User: Here is the target, molybdopterin-guanine dinucleotide biosynthesis protein A from Chloroflexales: MFARVQSVEPSDGQRVRVVFTTGEEREIDLSPYIATGPIFALVRTDPAFFRTVFVDGGTVAWPNGADIDPDVLYHGRTPPWAEATLYTEESRSR

The starting binder is this nanobody: QVQLQESGGGLVQPGGSLRLSCAASGTDSSLNQMGWYRQAPGKERELVASITSDDYIYYAESVEGRFTISRDNVKNTLYLQMNSLKPEDTAMYYCRDYSRNSWGQGTQVTVSS

In silico complex, binder last:
Amino acid sequence: MFARVQSVEPSDGQRVRVVFTTGEEREIDLSPYIATGPIFALVRTDPAFFRTVFVDGGTVAWPNGADIDPDVLYHGRTPPWAEATLYTEESRSR
Amino acid sequence: QVQLQESGGGLVQPGGSLRLSCAASGTDSSLNQMGWYRQAPGKERELVASITSDDYIYYAESVEGRFTISRDNVKNTLYLQMNSLKPEDTAMYYCRDYSRNSWGQGTQVTVSS
Repeated sequence: MFARVQSVEPSDGQRVRVVFTTGEEREIDLSPYIATGPIFALVRTDPAFFRTVFVDGGTVAWPNGADIDPDVLYHGRTPPWAEATLYTEESRSR
Repeated sequence: QVQLQESGGGLVQPGGSLRLSCAASGTDSSLNQMGWYRQAPGKERELVASITSDDYIYYAESVEGRFTISRDNVKNTLYLQMNSLKPEDTAMYYCRDYSRNSWGQGTQVTVSS
């Protein structure tokens, strides 16, 4: 199953709140995904630039062309407290 | 649904100035996160400047100090003031609305003696 991102909002630090097209909502630490690569330099080093994140064709993207594959995010690690945020009424039925 | 229309491009000598406009129209044309991009012949489209809904501004290194992005939320219009223009600034310039993933059709800027 290929997950796509429906919405993204920046939260604290290098974290984002993502709603996938599956309806699932998660808070995800992006630091592992932006740690390397020249295109991510501004994303990881400038907190205000990190906050410019948006959805581009189902991906999590930044204005300079950096993006993260939504399948990587969907199958990547999610910290336990971010999943607790997703443990609203919606998550218990799945 | 938003439509974006750029204007203000043209032919200018090196050292000159131009002001680009990007008028937003449609059912919900209020401006949020917006940006200017450019594409020169034989090159990939590149980010020139962007502005967030809370007014954080980013400039590409090649234009910082010479270009100024701004917007008028009453007129729903994005601007790019371009000063001290160089031949390297010659390109088709596009505005983008990030929240609606919409692009304008572009306006040509040509800097030539």

Where do they meet?

Reply: The site spans target helix residues such as Leu42, Phe49 and Thr52, a strand carrying Phe54 and Asp56, and a loop with Pro63. All structures and outcomes here are computed rather than measured. Numbering is sequential along each chain, not an antibody scheme.

In the binder's CDR1, Gln33 hydrogen-bonds to the backbone of target Thr52. In CDR2, the binder's own Thr52 touches that same threonine, and Tyr58 lies against target Leu42 and Phe49. In CDR3, Arg96 forms a salt bridge with target Asp56, and Tyr98 rests on target Phe54 and Pro63. Framework residues Tyr37 and Leu47 also meet that proline.

User: Is the Gln33→Lys/Tyr58→Glu variant an improvement over the starting design?

Reply: No, it's predicted to be a large step backward, with no reliable binding pose. Charges replace both the glutamine bonded to target Thr52 and the ring covering target Leu42 and Phe49. Glutamate probably suits that greasy patch poorly, though either substitution could be responsible.

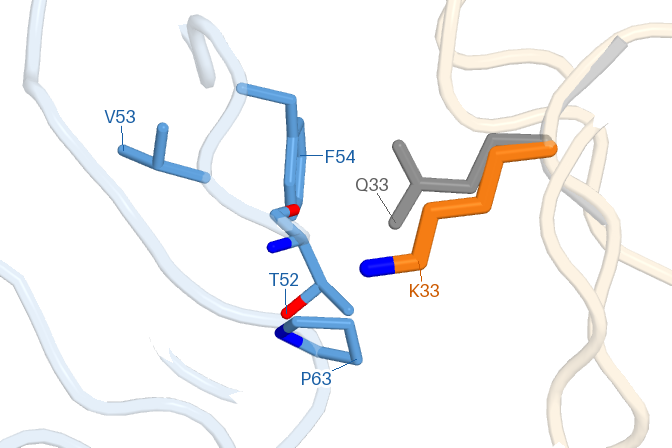
Gln33→Lys overlaid on the earlier pose near target Thr52, Phe54 and Pro63, with the old side chain gray, the new one orange and target residues blue. Each close-up shows one of several predicted models, with close polar atoms joined by dashes; the discussion ignores those that don't recur across predictions.

User: Is Asp54→Pro/Tyr98→Asn an improvement or a regression?

Reply: A predicted regression, and the pose becomes uncertain. Binder Asp54, in CDR2, has no stable contact to lose, but proline may distort its loop. Small, polar asparagine also seems a poor replacement for a ring against target Phe54 and Pro63.

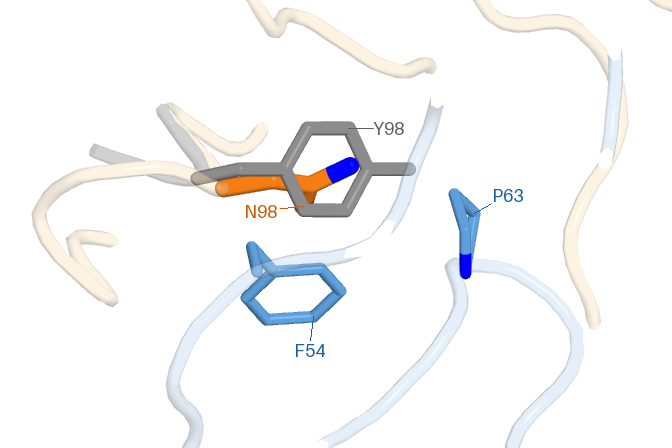
Tyr98→Asn overlaid on the earlier pose beside target Phe54 and Pro63.

User: What consequence does Asp54→Gly/Arg96→Leu have for binding?

Reply: Predicted binding becomes much weaker, with no convincing placement on the target. Leucine cannot keep the salt bridge to target Asp56, a plausible cause, although glycine may also loosen CDR2.

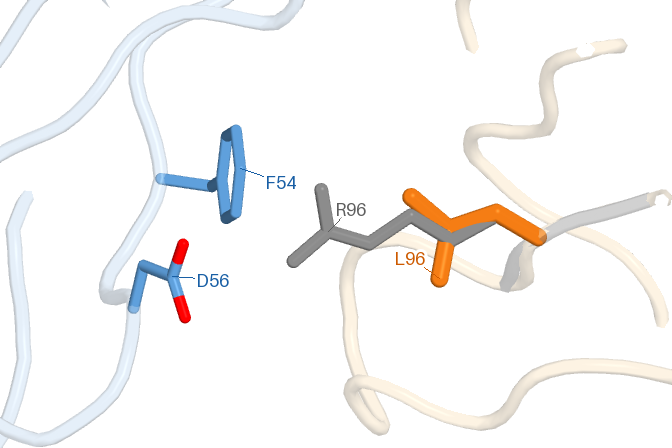
Arg96→Leu overlaid on the earlier pose beside target Phe54 and Asp56.

User: Tag the Tyr56→Ile/Arg96→Leu variant as better, worse or a tie.

Reply: Worse, by a wide predicted margin. Binder Tyr56, in CDR2, only grazes target Arg51, whereas Arg96 pairs with target Asp56. Both variants lacking Arg96 fare very badly and lose a clear pose, suggesting that the charge pair matters, though neither isolates it.

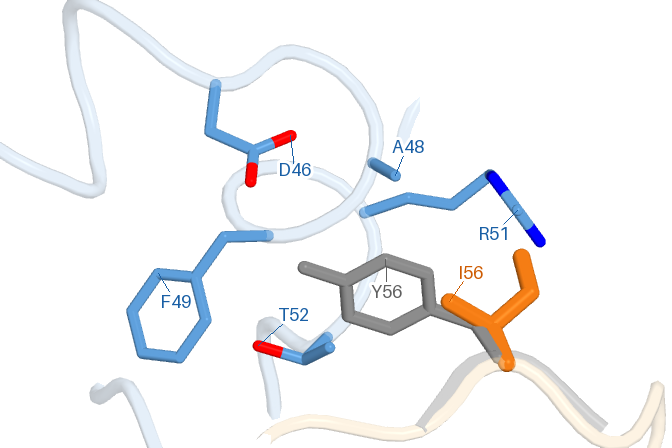
Tyr56→Ile overlaid on the earlier pose near target Asp46, Phe49 and Arg51.

User: Is Tyr56→Ile/Tyr98→Ile likely to be harmful to binding?

Reply: Yes, it's predicted to be harmful. Binder Arg96 stays, yet the pose is unreliable. Isoleucine branches close to the backbone and may fit target Phe54 and Pro63 less well than Tyr98 does, or binder Tyr56 may matter more than its light contact suggests.

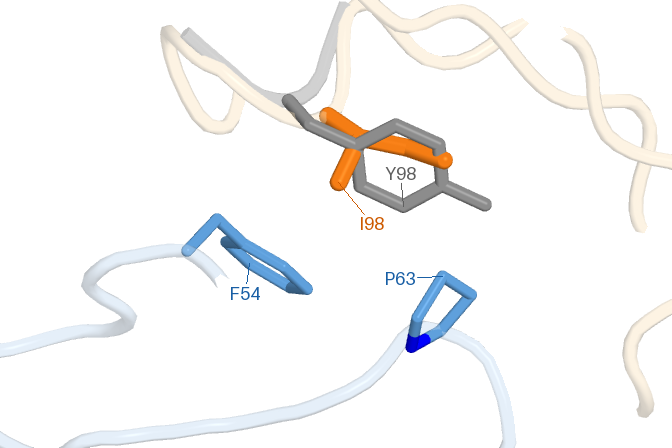
Tyr98→Ile overlaid on the earlier pose beside target Phe54 and Pro63.

User: Does Asp54→Ser/Tyr56→Ser improve on the running best?

Reply: No, the prediction is a step backward, without a settled pose. Neither original side chain does much at the starting interface, so the contacts don't explain this result.

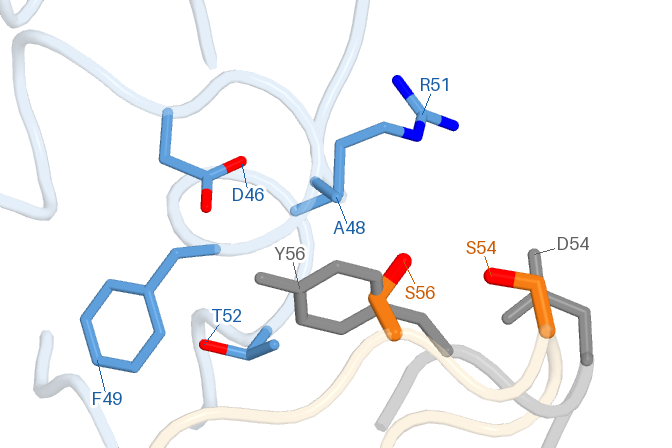
Asp54→Ser/Tyr56→Ser with target Asp46, Ala48, Phe49, Arg51 and Thr52.

User: In terms of binding, is Gln33→His/Tyr58→Val an improvement or a regression?

Reply: A regression, as modelled, leaving the binder's placement in doubt. Valine may be too short to cover target Leu42 and Phe49, and histidine may not reproduce the hydrogen bond to target Thr52. The starting design remains the running best.

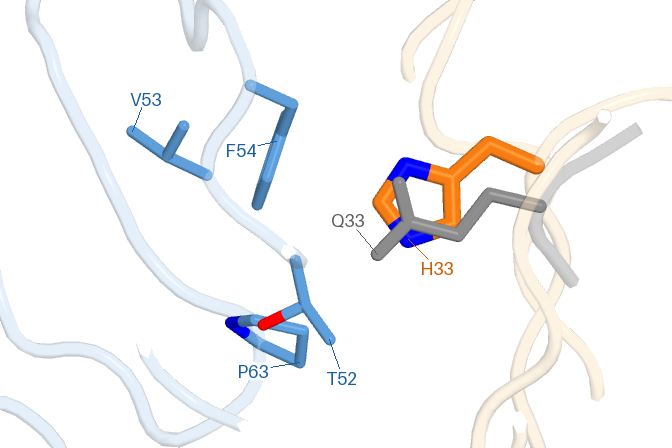
Gln33→His near target Thr52, Val53, Phe54 and Pro63.

User: What does Ser50→Ile/Tyr98→Leu do to binding?

Reply: Binding is predicted to become stronger, and both substitutions carry forward. In CDR2, Ser50 only brushes target Pro63, while isoleucine presses against both it and target Thr52. Leu98 keeps the contacts with target Phe54 and Pro63, and binder Asn101 gains a hydrogen bond to target Asp56. Fuller nonpolar packing is a reasonable explanation, but the credit belongs to the pair.

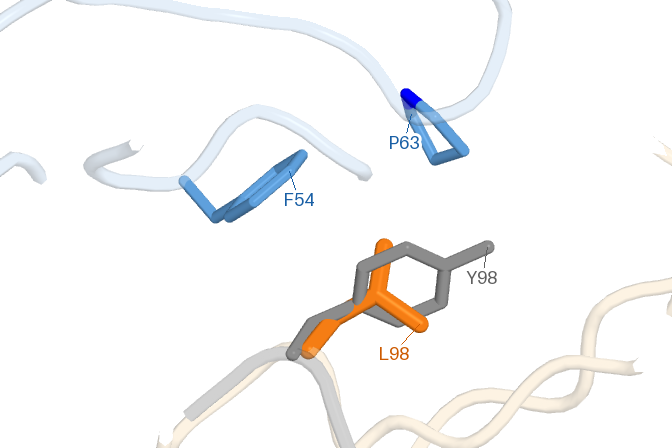
Tyr98→Leu beside target Phe54 and Pro63.

User: How would you tag Gln33→Leu: better, worse or tie?

Reply: Better in the predictions, making it the new running best. Glutamine touches target Thr52 and hydrogen-bonds to its backbone. Leucine gives up the bond, keeps the touch and reaches target Phe54, while binder Tyr56 gains a hydrogen bond to target Asp46. Covering the phenylalanine with a hydrophobic side chain appears to help repay the lost bond.

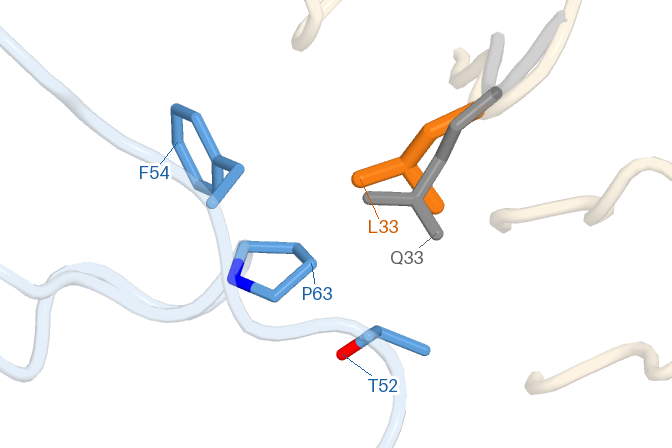
Gln33→Leu beside target Thr52, Phe54 and Pro63.

User: Is Tyr58→His/Asn101→Gly likely to hurt binding?

Reply: No, it's expected to be beneficial, and both substitutions are kept. Histidine offers a flat ring to target Leu42 and Phe49, as tyrosine does. In CDR3, Asn101 by now hydrogen-bonds to the backbone of target Val55, whereas glycine makes no lasting contact. These contacts don't account for the gain.

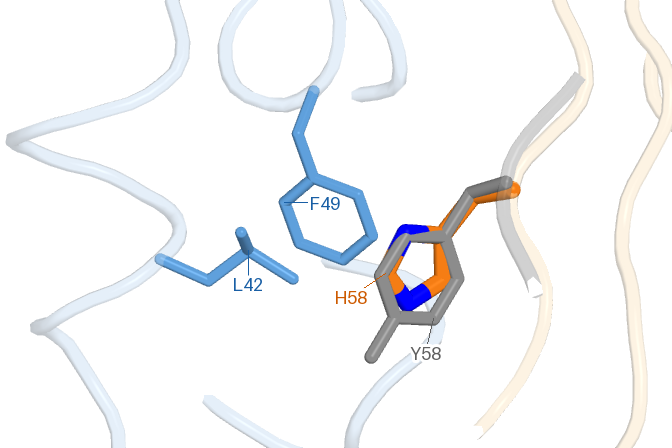
Tyr58→His beside target Leu42 and Phe49.

User: Is the Ile50→Ser/Leu98→Phe variant an improvement over the running best?

Reply: No, it's a large predicted step backward, with no dependable pose. Serine lacks the nonpolar bulk that Ile50 now sets against target Phe49, Thr52 and Pro63. That may leave a gap, while phenylalanine may fit awkwardly where Leu98 meets target Phe54 and Pro63.

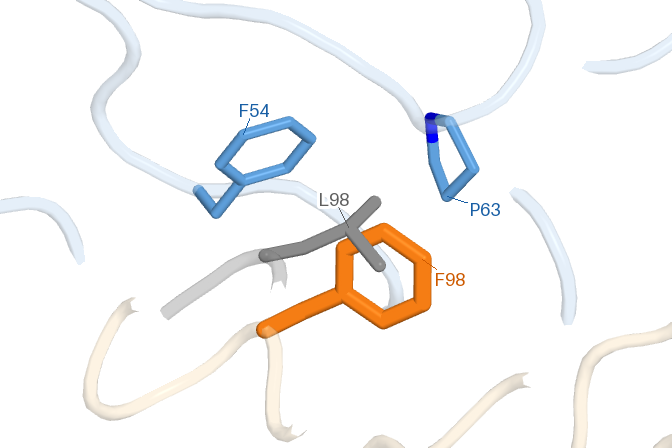
Leu98→Phe beside target Phe54 and Pro63.

User: Would Leu33→Phe/Leu98→Tyr be an improvement or a regression?

Reply: Neither; it's predicted to perform about on par, so the running best stands. Phe33 keeps target Thr52 and Phe54 and adds Pro63, while Tyr98 retains leucine's partners. However, binder Tyr56 loses its bond to target Asp46, and binder His58 leaves target Leu42. The gains and losses may cancel.

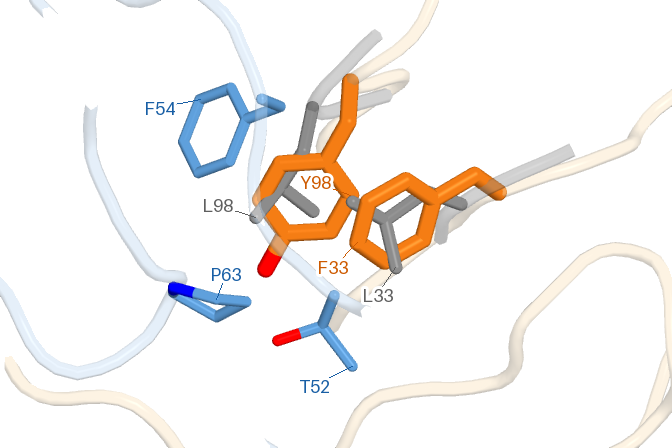
Leu33→Phe/Leu98→Tyr beside target Thr52, Phe54 and Pro63.

User: What consequence does Leu98→Tyr have alone?

Reply: Modelled binding becomes much weaker. Tyrosine still touches target Phe54 and Pro63, but binder Leu33 loses contact with that phenylalanine. Since the same tyrosine is tolerated alongside Phe33, binder positions 33 and 98 seem to share this surface and need compatible shapes.

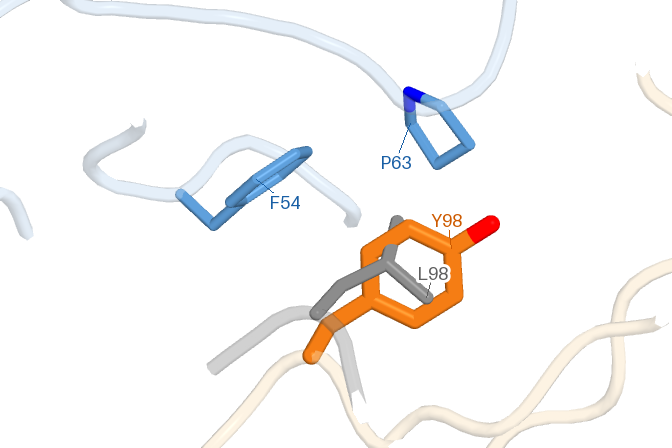
Leu98→Tyr beside target Phe54 and Pro63.

User: Tag Tyr56→Leu as better, worse or a tie.

Reply: Worse, and the computed drop is large. In the running best, Tyr56 hydrogen-bonds to target Asp46 and lies across target Ala48, Phe49 and Thr52. Leucine keeps only the alanine contact, and binder Ile50 parts from target Phe49 and Thr52. The ring and its hydroxyl apparently help seat CDR2 against the helix.

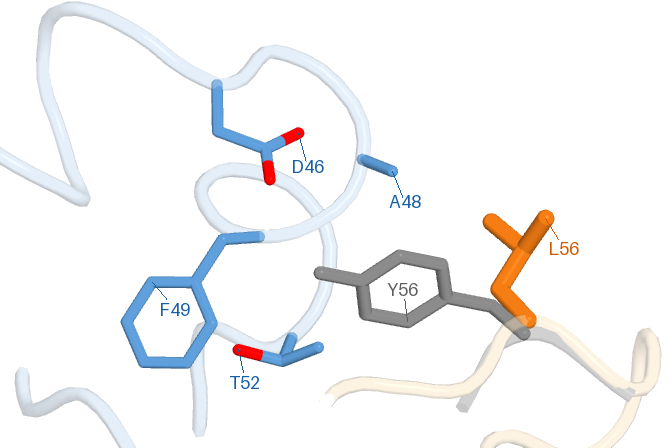
Tyr56→Leu near target Asp46, Ala48, Phe49 and Thr52.

User: Is Leu33→Trp/Leu98→Pro likely to be harmful?

Reply: No, it's predicted to be beneficial and becomes the running best. Tryptophan keeps target Thr52 and Phe54, adds Pro63, and restores the hydrogen bond to the threonine's backbone, combining a broad ring with a donor group. Pro98 retains target Phe54 but gives up Pro63, perhaps making room for that ring.

Elsewhere, binder Asn32 gains a hydrogen bond to the backbone of target Arg51, and binder Tyr37 settles against target Pro63. Binder Tyr56 trades packing against target Thr52 for Asp46.

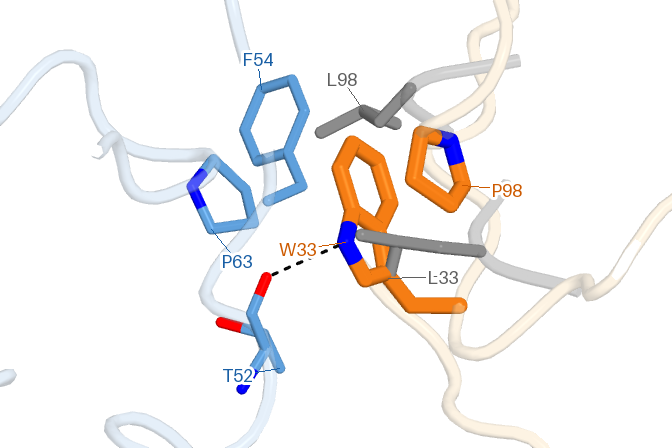
Leu33→Trp/Leu98→Pro beside target Thr52, Phe54 and Pro63.

User: Does Tyr56→Arg improve on the running best?

Reply: No, it's a large step backward in the predictions. Arginine might seem a natural partner for target Asp46, yet no trustworthy pose emerges. A flexible, charged chain probably cannot replace a ring that both bonds to that aspartate and covers target Ala48 and Phe49.

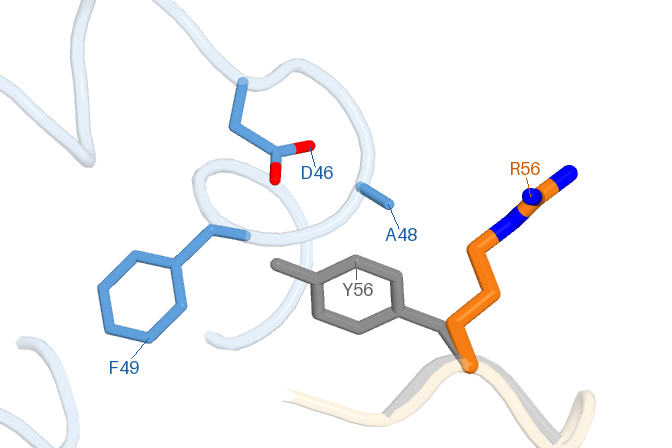
Tyr56→Arg overlaid on the earlier pose near target Asp46, Ala48 and Phe49.

User: Is the Trp33→Gly/Ile50→Ser variant an improvement or a regression?

Reply: A severe predicted regression, with no clear docking arrangement. Both original side chains cover target Thr52 and Pro63, and tryptophan also reaches target Phe54. Shrinking them together presumably hollows out the middle of the interface.

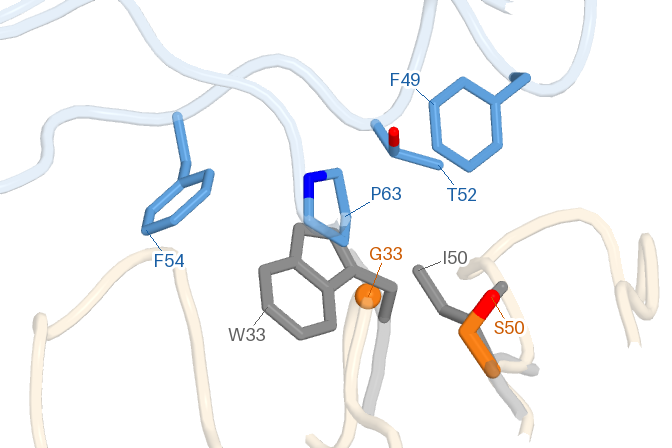
Trp33→Gly/Ile50→Ser overlaid on the earlier pose near target Phe49, Thr52, Phe54 and Pro63.

User: What happens to binding with Pro98→Leu?

Reply: It's predicted to become much weaker. Proline sits against target Phe54, whereas the leucine variant cannot be placed reliably. Leucine serves well here when binder residue 33 is glutamine or leucine, so it may crowd the larger Trp33, or proline may hold CDR3 in a shape that tryptophan needs.

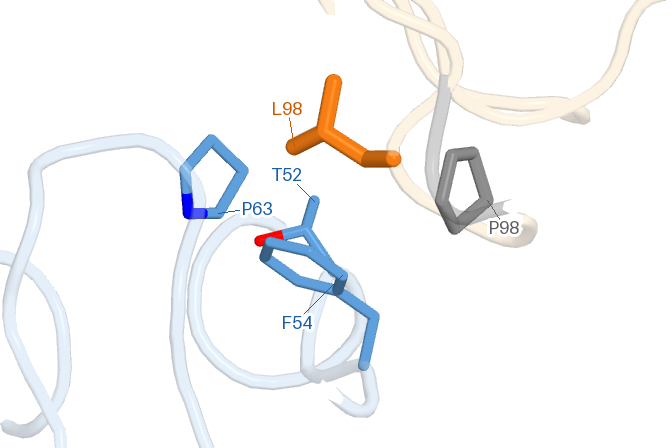
Pro98→Leu overlaid on the earlier pose near target Thr52, Phe54 and Pro63.

User: Which design is best overall?

Reply: The one carrying Gln33→Trp/Ser50→Ile/Tyr58→His/Tyr98→Pro/Asn101→Gly. It is predicted to bind far better than the start, with a confidently modelled interface.

Its sequence is: QVQLQESGGGLVQPGGSLRLSCAASGTDSSLNWMGWYRQAPGKERELVAIITSDDYIHYAESVEGRFTISRDNVKNTLYLQMNSLKPEDTAMYYCRDPSRGSWGQGTQVTVSS

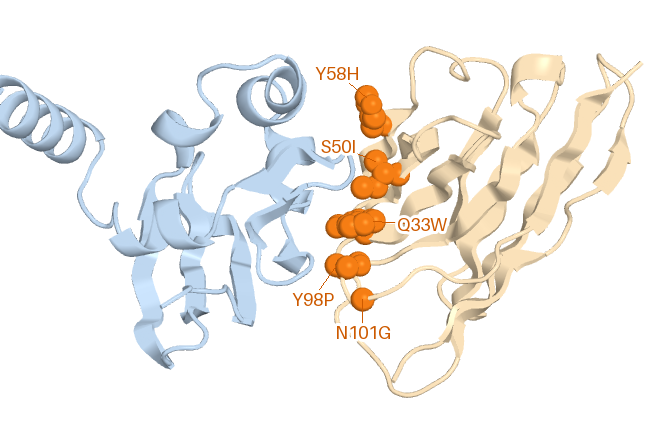
The whole final complex, with the target pale blue, the binder pale orange and side chains that differ from the start as orange spheres.

User: What does this target want from a binder?

Reply: The predictions favor close nonpolar coverage of target Thr52, Phe54 and Pro63. Binder Trp33 supplies a broad ring and a hydrogen bond to the target backbone, Ile50 adds hydrophobic bulk, and compact Pro98 complements the tryptophan. Positions 33 and 98 are best chosen together. Framework Tyr37 and Leu47 complete the cover of target Pro63.

Around that core, they favor tyrosine at binder position 56 to meet target Asp46, Ala48 and Phe49, arginine at 96 to pair with target Asp56, and a ring such as histidine at 58 against target Leu42. The last two preferences rest on variants with paired substitutions.

On the binder, they argue against shrinking 33 and 50 together, putting leucine at 98 beside Trp33 or tyrosine there beside Leu33, removing the charge at 96, and replacing Tyr56 with a side chain that offers only hydrophobic bulk or an opposite charge to target Asp46.